The target was signal recognition particle 19 kDa protein from a Candidatus Bathyarchaeota archaeon.

Target sequence: MRSLCKVFTVKLPGKAIVWLVYLDANLPRRLGRKVPKSLAIEAPTLSELTEACKRLKLEFQLREDARYPRIWWGRRGYIIVDKFASKSKLLKTLALEIRRLRNEKAEYGRR

Starting nanobody, numbered sequentially like the target: QVQLVESGGGLVQPGRSLRLSCAASGYEIKRGYMAWYRQAPGKQRELVASIIGDGITDYADSVKGRFTISRDNGKNTVYLQMNSLKPEDTAVYYCNVRPRSYWGQGTQVTVSS

Co-folded model of the target and the binder:
């Protein structure tokens, strides 16, 4: 009689995967955007996404070169971040913080 | 050096209200993540409410419409307004900040006839 050990796939409980594509104003929802266009970011970067996390005092892990399955030719990368809220509120929070970052850079650059 | 001090718990009758406070020192609450958790006897600690960024909030389904999280950046304090309390809300309530997941000592809330 043989006992089989169950093979477990590593899960990320309490984490959310946030693809850069989710925030991209130049993509329709059917190609991966997950926030309203009015909230989305024109040409978002992973640097902006990770800086937003740092400003919000969130821990994250960065995956730079991963391709989003539907648009492998597009923007790459995602983060793994603590899921502190529903996915939609989490994405809204990150998008708003990136907008704040850009506003600060625009003001600094004009001096 | 981070300290979180919860207050405002107590014994109340069902349907009444309480306001919990969490005063932070050594940690600036402005724009950061702050949350209230609760733990009833024999149960796991569960998220009740959270606030982050410019005031984006989230709530457990069991408390939506009854509880409100807020903060006063000037006092470096976060609040949990608890209305329409039920016996099921009986627990020790904890304040939590991140990243490093600092916790307060907790404040007891008991809802009983």
């Amino acid at each position: 009689m043989r006992s089989l050990c169950k093979v477990f796939t590593v899960k990320l409980p309490g984490k959310a995967i946030v693809w850069l594509v989710y925030l991209d104003a130049n993509l329709p929802r059917r190609l991966g955007r997950k926030v309203p266009k009015s909230l989305a970011i024109e040409a978002p970067t992973l640097s902006e996404l990770t800086e937003a996390c740092k400003r919000l005092k969130l821990e994250f892990q960065l995956r730079e070169d991963a391709r989003y399955p539907r648009i492998w030719w597009g923007r790459r990368g995602y983060i793994i971040v603590d899921k502190f809220a529903s996915k939609s509120k989490l994405l809204k929070t990150l998008a708003l913080e990136i907008r704040r970052l850009r506003n600060e850079k625009a003001e600094y650059g004009r001096r | 050096q981070v300290q979180l001090v919860e207050s405002g718990g107590g014994l109340v009758q069902p349907g009444r209200s309480l306001r919990l406070s969490c005063a932070a020192s050594g940690y600036e609450i402005k724009r950061g993540y702050m949350a209230w958790y609760r733990q009833a006897p024999g149960k796991q600690r569960e998220l009740v409410a959270s606030i982050i960024g410019d005031g984006i909030t989230d709530y457990a389904d069991s408390v939506k419409g009854r509880f409100t999280i807020s903060r006063d950046n000037g006092k470096n304090t976060v609040y949990l307004q608890m209305n329409s309390l039920k016996p099921e809300d009986t627990a020790v309530y904890y304040c939590n900040v991140r990243p490093r997941s600092y916790w307060g000592q907790g404040t007891q809330v008991t809802v009983s006839s």

All structures and outcomes here were computer predictions, not laboratory measurements.

The first candidate combined R31T in CDR1 with D58E in CDR2. The binder's Arg31 had formed a salt bridge with target Glu97 and lain against the like-charged target Arg100. Its Asp58 had paired with target Lys89, touched Ala85 and hydrogen-bonded to the Ser86 backbone. The mutant was predicted to bind less avidly than the starting design, which remained the current lead. No reliable pose emerged. Threonine cannot form a salt bridge and glutamate extends the acid's reach, so either mutation could have been responsible.

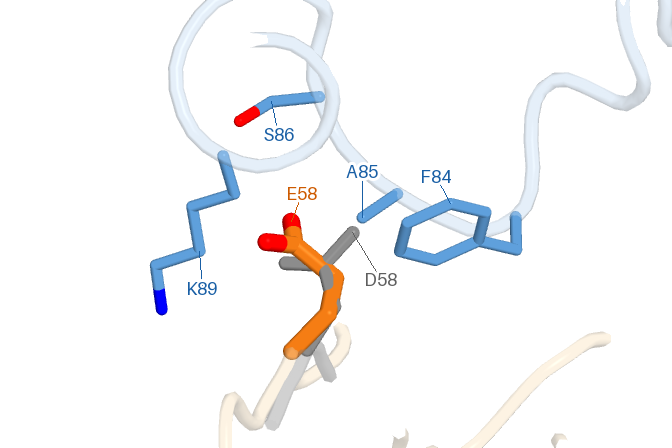
D58E near target Phe84, Ala85, Ser86 and Lys89, with the old side chain gray, the new one orange and target residues blue. Throughout, dashed lines are the polar contacts of just the one model drawn; the text follows the consensus of the predictions, so the two can differ.

The next candidate carried I52L and G53Y in CDR2. Ile52 had rested on the target's hydrophobic Leu56, Leu58 and Phe84, while Gly53 had grazed Leu56. In the prediction, the pair was a setback. The binder's placement became uncertain, perhaps because leucine branches differently or because tyrosine needed too much room.

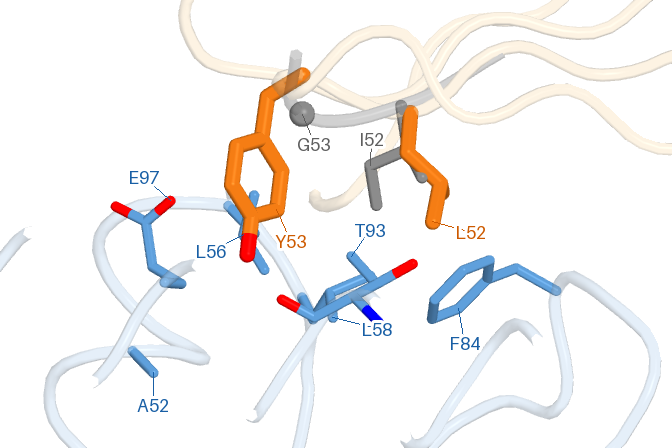
I52L and G53Y, overlaid on the earlier pose, near target Leu56, Leu58, Phe84 and Glu97.

I52L was then paired with K30W, at a CDR1 lysine that had only brushed target Lys57. Introducing them decreased the predicted affinity. The complex could not be modelled with confidence. Leucine at 52 was now a suspect, although it was never tested alone.

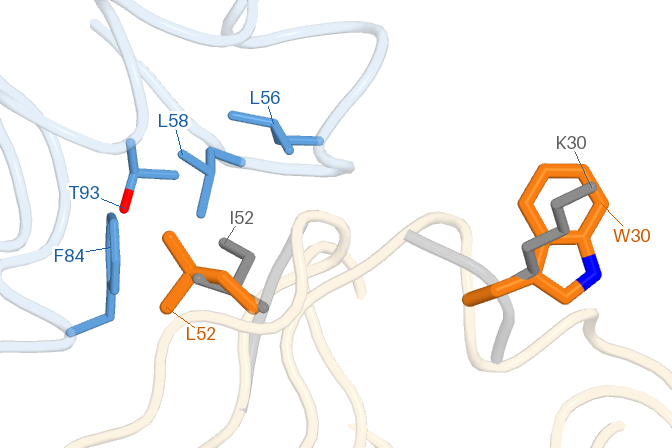
I52L and K30W, overlaid on the earlier pose, with target Leu56, Leu58, Phe84 and Thr93.

T57P replaced a CDR2 threonine whose backbone had hydrogen-bonded to target Lys89. This mutant was expected to bind less avidly than the current lead. It had no dependable pose, possibly because proline, which lacks an amide hydrogen and restricts the backbone, distorted this stretch.

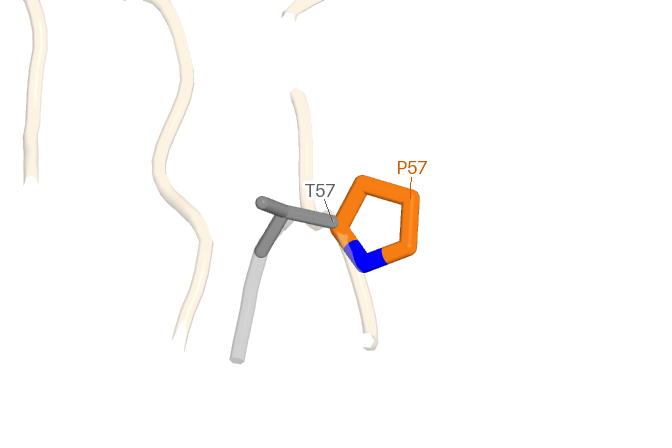
T57P, with no target residue close enough to draw.

S50Y changed a CDR2 serine that had hydrogen-bonded to the backbone of target Phe84. The computed result was an improvement, and this candidate became the current lead. Tyr50 packed against target Phe84 and Ala85, and the binder's Arg98 also reached Phe84. Binder Thr57 lost its hydrogen bond, and Asp58 let go of target Ala85 and Ser86. Covering the hydrophobic loop residues with a ring apparently outweighed those losses.

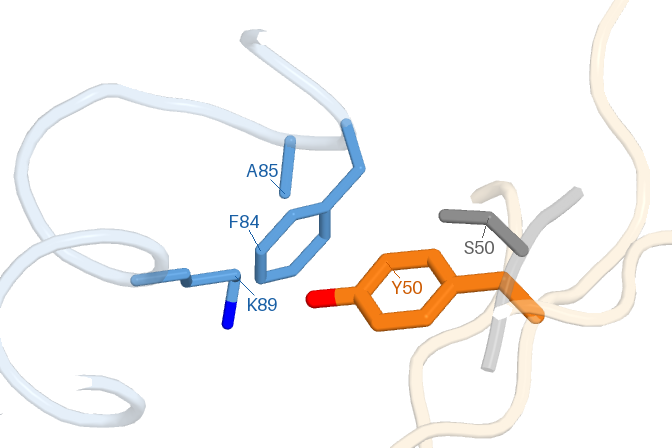
S50Y beside target Phe84, Ala85 and Lys89.

I52T came next, at the isoleucine that now contacted target Leu56, Phe84 and Thr93. Introducing it sharply decreased the predicted affinity. No trustworthy pose remained. Threonine keeps isoleucine's branching but is smaller and polar, which probably suited this greasy patch poorly.

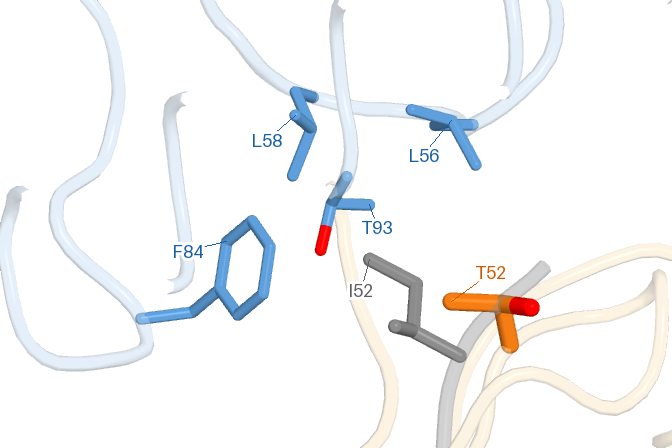
I52T with target Leu56, Leu58, Phe84 and Thr93.

G53V added a side chain to the CDR2 glycine at the edge of target Leu56. The mutant was predicted to bind far less avidly than the current lead. Its docking was unresolved. The loop may have needed glycine's small size or backbone freedom, which would also fit the earlier candidate containing G53Y.

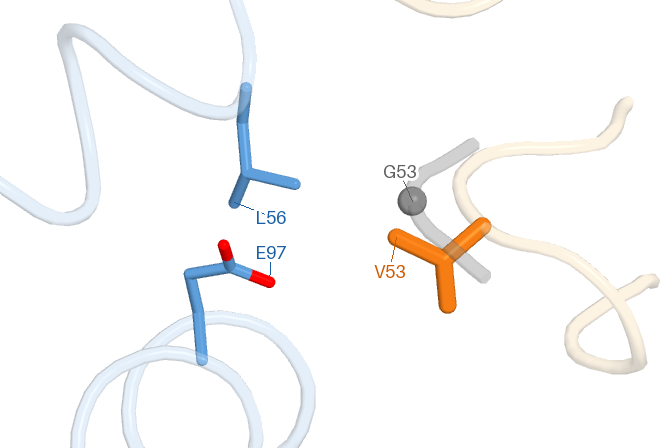
G53V, overlaid on the earlier pose, near target Leu56 and Glu97.

G53S was combined with D54E. Besides the glycine by target Leu56, this altered a CDR2 aspartate that had lain against target Arg100 in a salt bridge. The modelled outcome was a large setback, with no settled pose. Even serine may have been too much at 53, but the longer acid at 54 could not be ruled out.

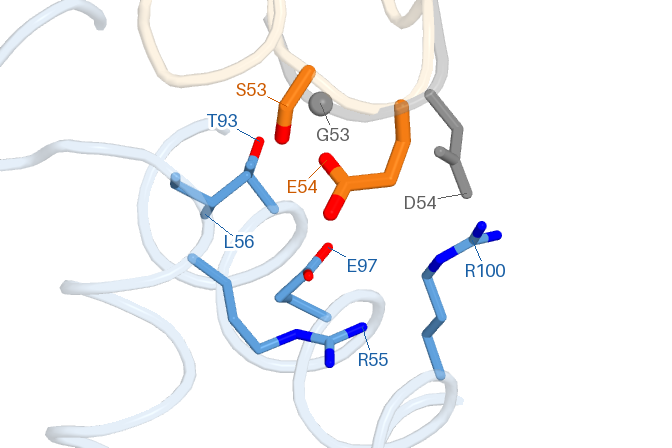
G53S and D54E, overlaid on the earlier pose, near target Leu56, Glu97 and Arg100.

K30Y returned to the CDR1 lysine that had skimmed target Lys57. Introducing it greatly decreased the predicted affinity, and the binder could not be placed reliably. So faint an original contact did not explain the loss. The result did suggest that tryptophan here could have contributed to the earlier K30W and I52L setback.

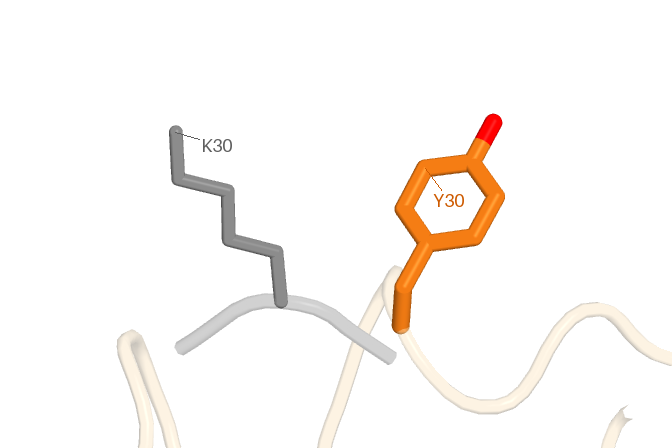
K30Y, with no target residue within drawing range.

Y33H replaced a CDR1 tyrosine that had leaned on target Phe84. The mutant was expected to bind far less avidly than the current lead. It yielded no convincing complex. Histidine's smaller, more polar ring was probably a poor partner for the phenylalanine.

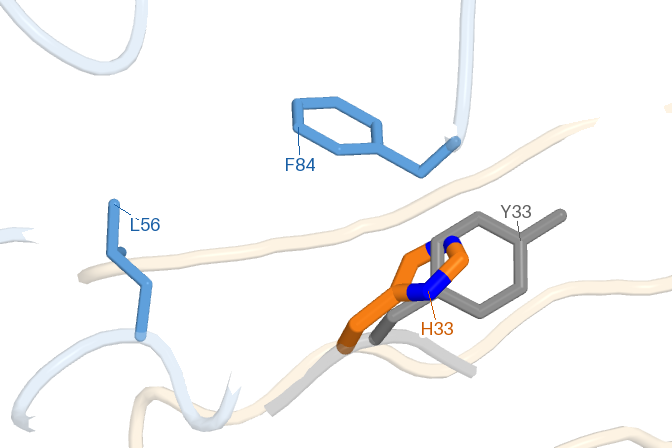
Y33H with target Leu56 and Phe84.

P99V changed a CDR3 proline that had rested against target Glu59. The prediction was a large improvement, making this candidate the current lead. Val99 packed on target Asp82 and Phe84. The binder's Arg98 left both of those residues and moved its salt bridge from Asp82 to Glu59, while its Tyr33 gained a backbone-to-backbone hydrogen bond with target Leu56. Removing proline's constraint plausibly let CDR3 resettle with a hydrophobic side chain on Phe84.

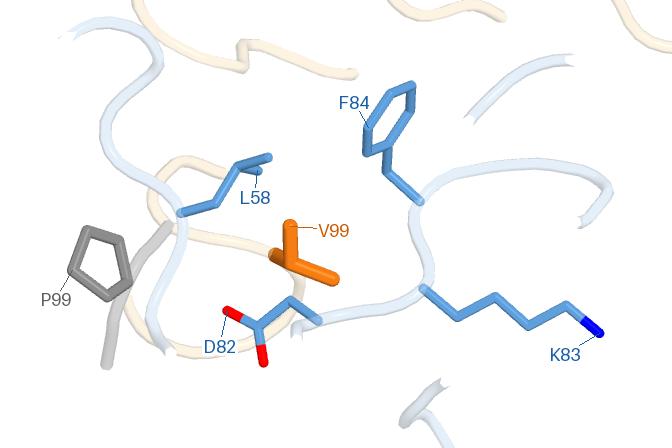
P99V near target Leu58, Asp82, Lys83 and Phe84, with the old binder overlaid on the new pose.

Y50S restored serine where the binder's tyrosine had covered target Phe84 and Ala85. Introducing it decreased the predicted affinity, so Tyr50 stayed. Ser50 hardly reached Phe84. Binder Thr57 regained its hydrogen bond to target Lys89, but Val99 slipped off Phe84 and Tyr33 lost its backbone bond to Leu56. The ring at 50 thus seemed to help seat other parts of the binder too.

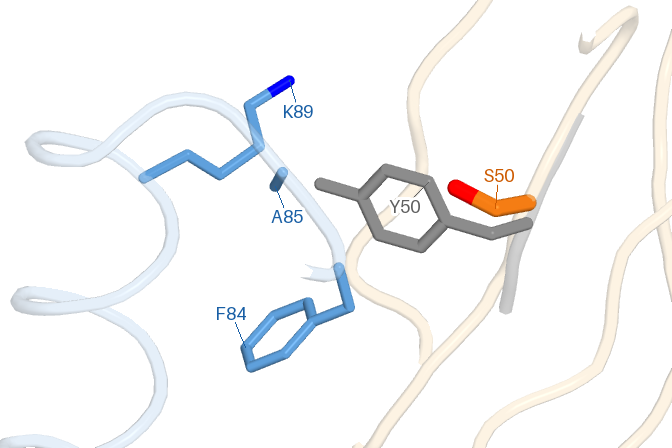
Y50S beside target Phe84, Ala85 and Lys89.

D58Y replaced the CDR2 aspartate that had packed and formed a salt bridge with target Lys89. The mutant was predicted to bind about as well as the current lead and was not adopted. Tyr58 made only glancing contact with Lys89, and binder Glu28 lost a backbone hydrogen bond to target Lys57. The salt bridge appeared dispensable, as solvent-exposed ones often are.

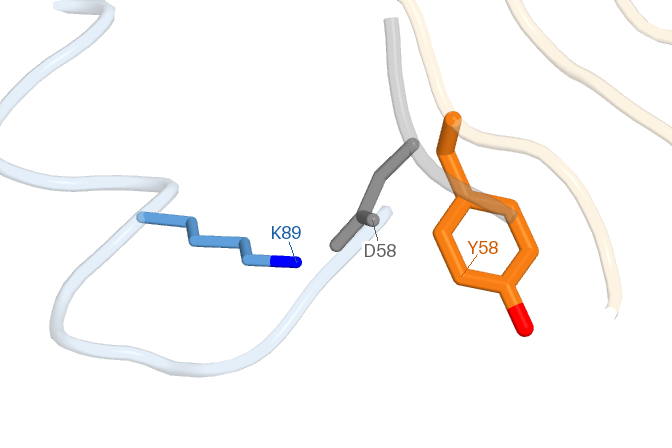
D58Y next to target Lys89.

I52T was tried again, now that Val99 was present and Ile52 touched target Leu56, Leu58, Phe84 and Thr93. The computed result was a large setback. The pose again became uncertain, suggesting that the gain in CDR3 could not compensate for lost hydrophobic packing here.

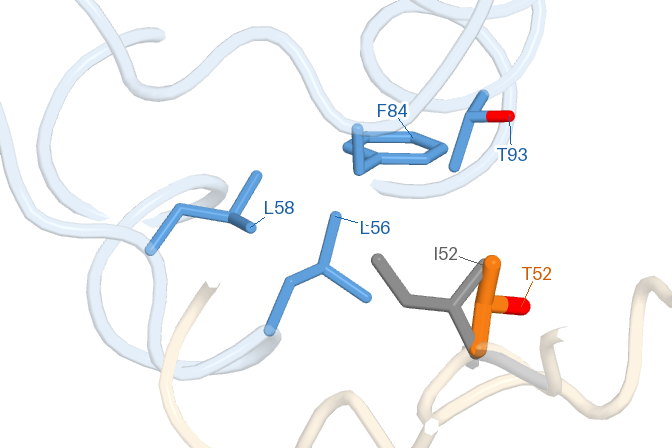
I52T, overlaid on the earlier pose, among target Leu56, Leu58, Phe84 and Thr93.

Y27K and G32Y were made together in CDR1. Tyr27 had lain against target Lys57, and Gly32 had lightly touched target Arg55, Leu56 and Lys57. Introducing the pair greatly decreased the predicted affinity. No clear binding mode was found. Lysine at 27 might have been repelled by Lys57, or tyrosine at 32 might have crowded the target; the effects could not be separated.

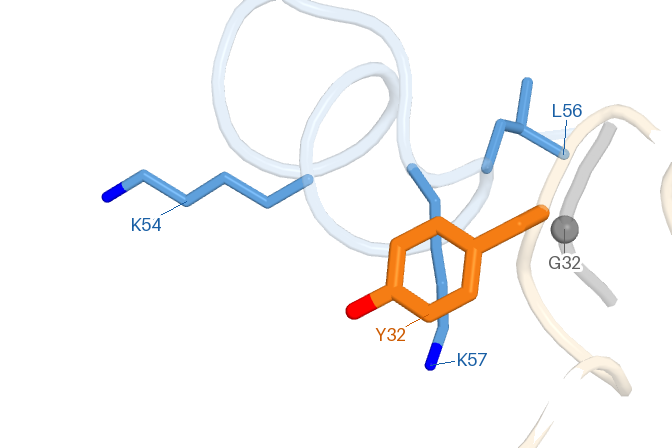
G32Y, overlaid on the earlier pose, near target Lys54, Leu56 and Lys57.

Another CDR1 candidate combined Y33F with M34S. Tyr33 had packed on target Phe84 and bonded through its backbone to Leu56, while Met34 had made no lasting target contact. The mutant was predicted to bind more avidly and became the current lead. Phe33 stayed on Phe84 without the backbone bond, Ser34 remained out of contact, and Ile52 left target Leu58. The binder's Lys30 gained a backbone hydrogen bond to target Lys57, and its own Arg100, in CDR3, bonded to the backbone of target Lys83. Unlike histidine, phenylalanine kept a hydrophobic ring at 33, but Ser34 could have reshaped the loop from within, so neither mutation could be credited alone.

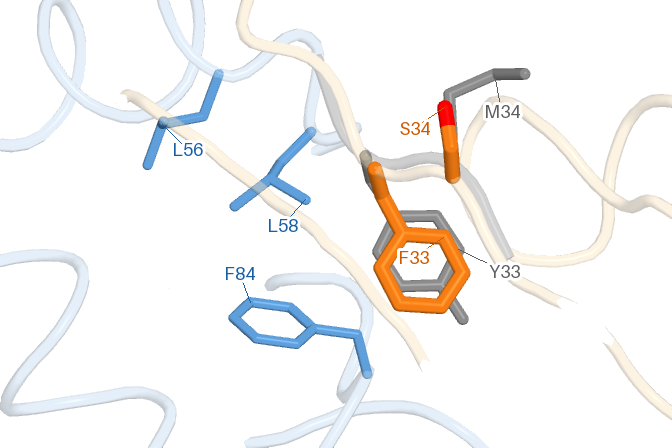
Y33F and M34S, shown with target Leu56, Leu58 and Phe84.

D54V replaced the CDR2 aspartate that had paired with target Arg100. In the prediction this was a neutral change, and Asp54 was kept. Val54 still packed against the arginine without a salt bridge, suggesting that nonpolar contact could stand in for the charge.

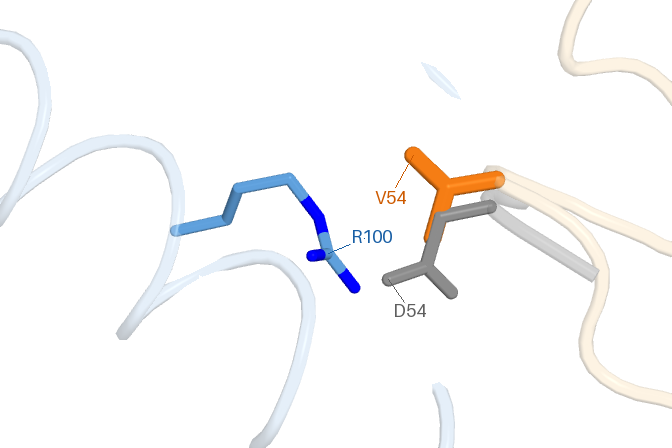
D54V beside target Arg100.

The best design carried Y33F, M34S, S50Y and P99V. It was predicted to bind far better than the starting nanobody, with a confidently modelled interface.

Final sequence: QVQLVESGGGLVQPGRSLRLSCAASGYEIKRGFSAWYRQAPGKQRELVAYIIGDGITDYADSVKGRFTISRDNGKNTVYLQMNSLKPEDTAVYYCNVRVRSYWGQGTQVTVSS

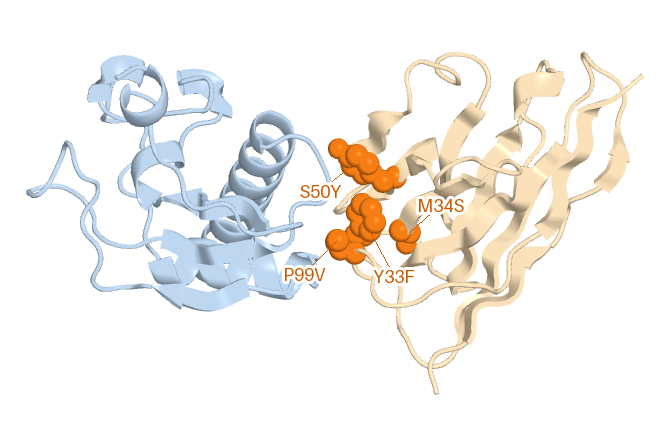
The whole final complex, with the target pale blue, the binder pale orange and side chains that differ from the start as orange spheres.

Overall, the predictions favored hydrophobic packing around target Phe84 and nearby Leu56. In the binder, that meant a phenylalanine or tyrosine ring at 33, tyrosine at 50, isoleucine at 52 and valine at 99. Around this core, binder Tyr27, Glu28 and Lys30 met target Lys57, Arg31 paired with Glu97 on a target helix, Arg98 paired with Glu59, and the binder's Arg100 bonded to the target backbone at Gly14 and Lys83. Not all of these outer contacts were tested individually, and the acids at binder positions 54 and 58 could each be replaced with little predicted effect.

The predictions disfavored smaller, more polar residues in the core (His33, Ser50 or Thr52), as well as proline at 57 and tyrosine at 30. They favored keeping Gly53 and, on weaker evidence from paired mutations, Tyr27, Arg31 and Gly32. Light contact with this target did not mean that a binder position had room for a bulkier side chain.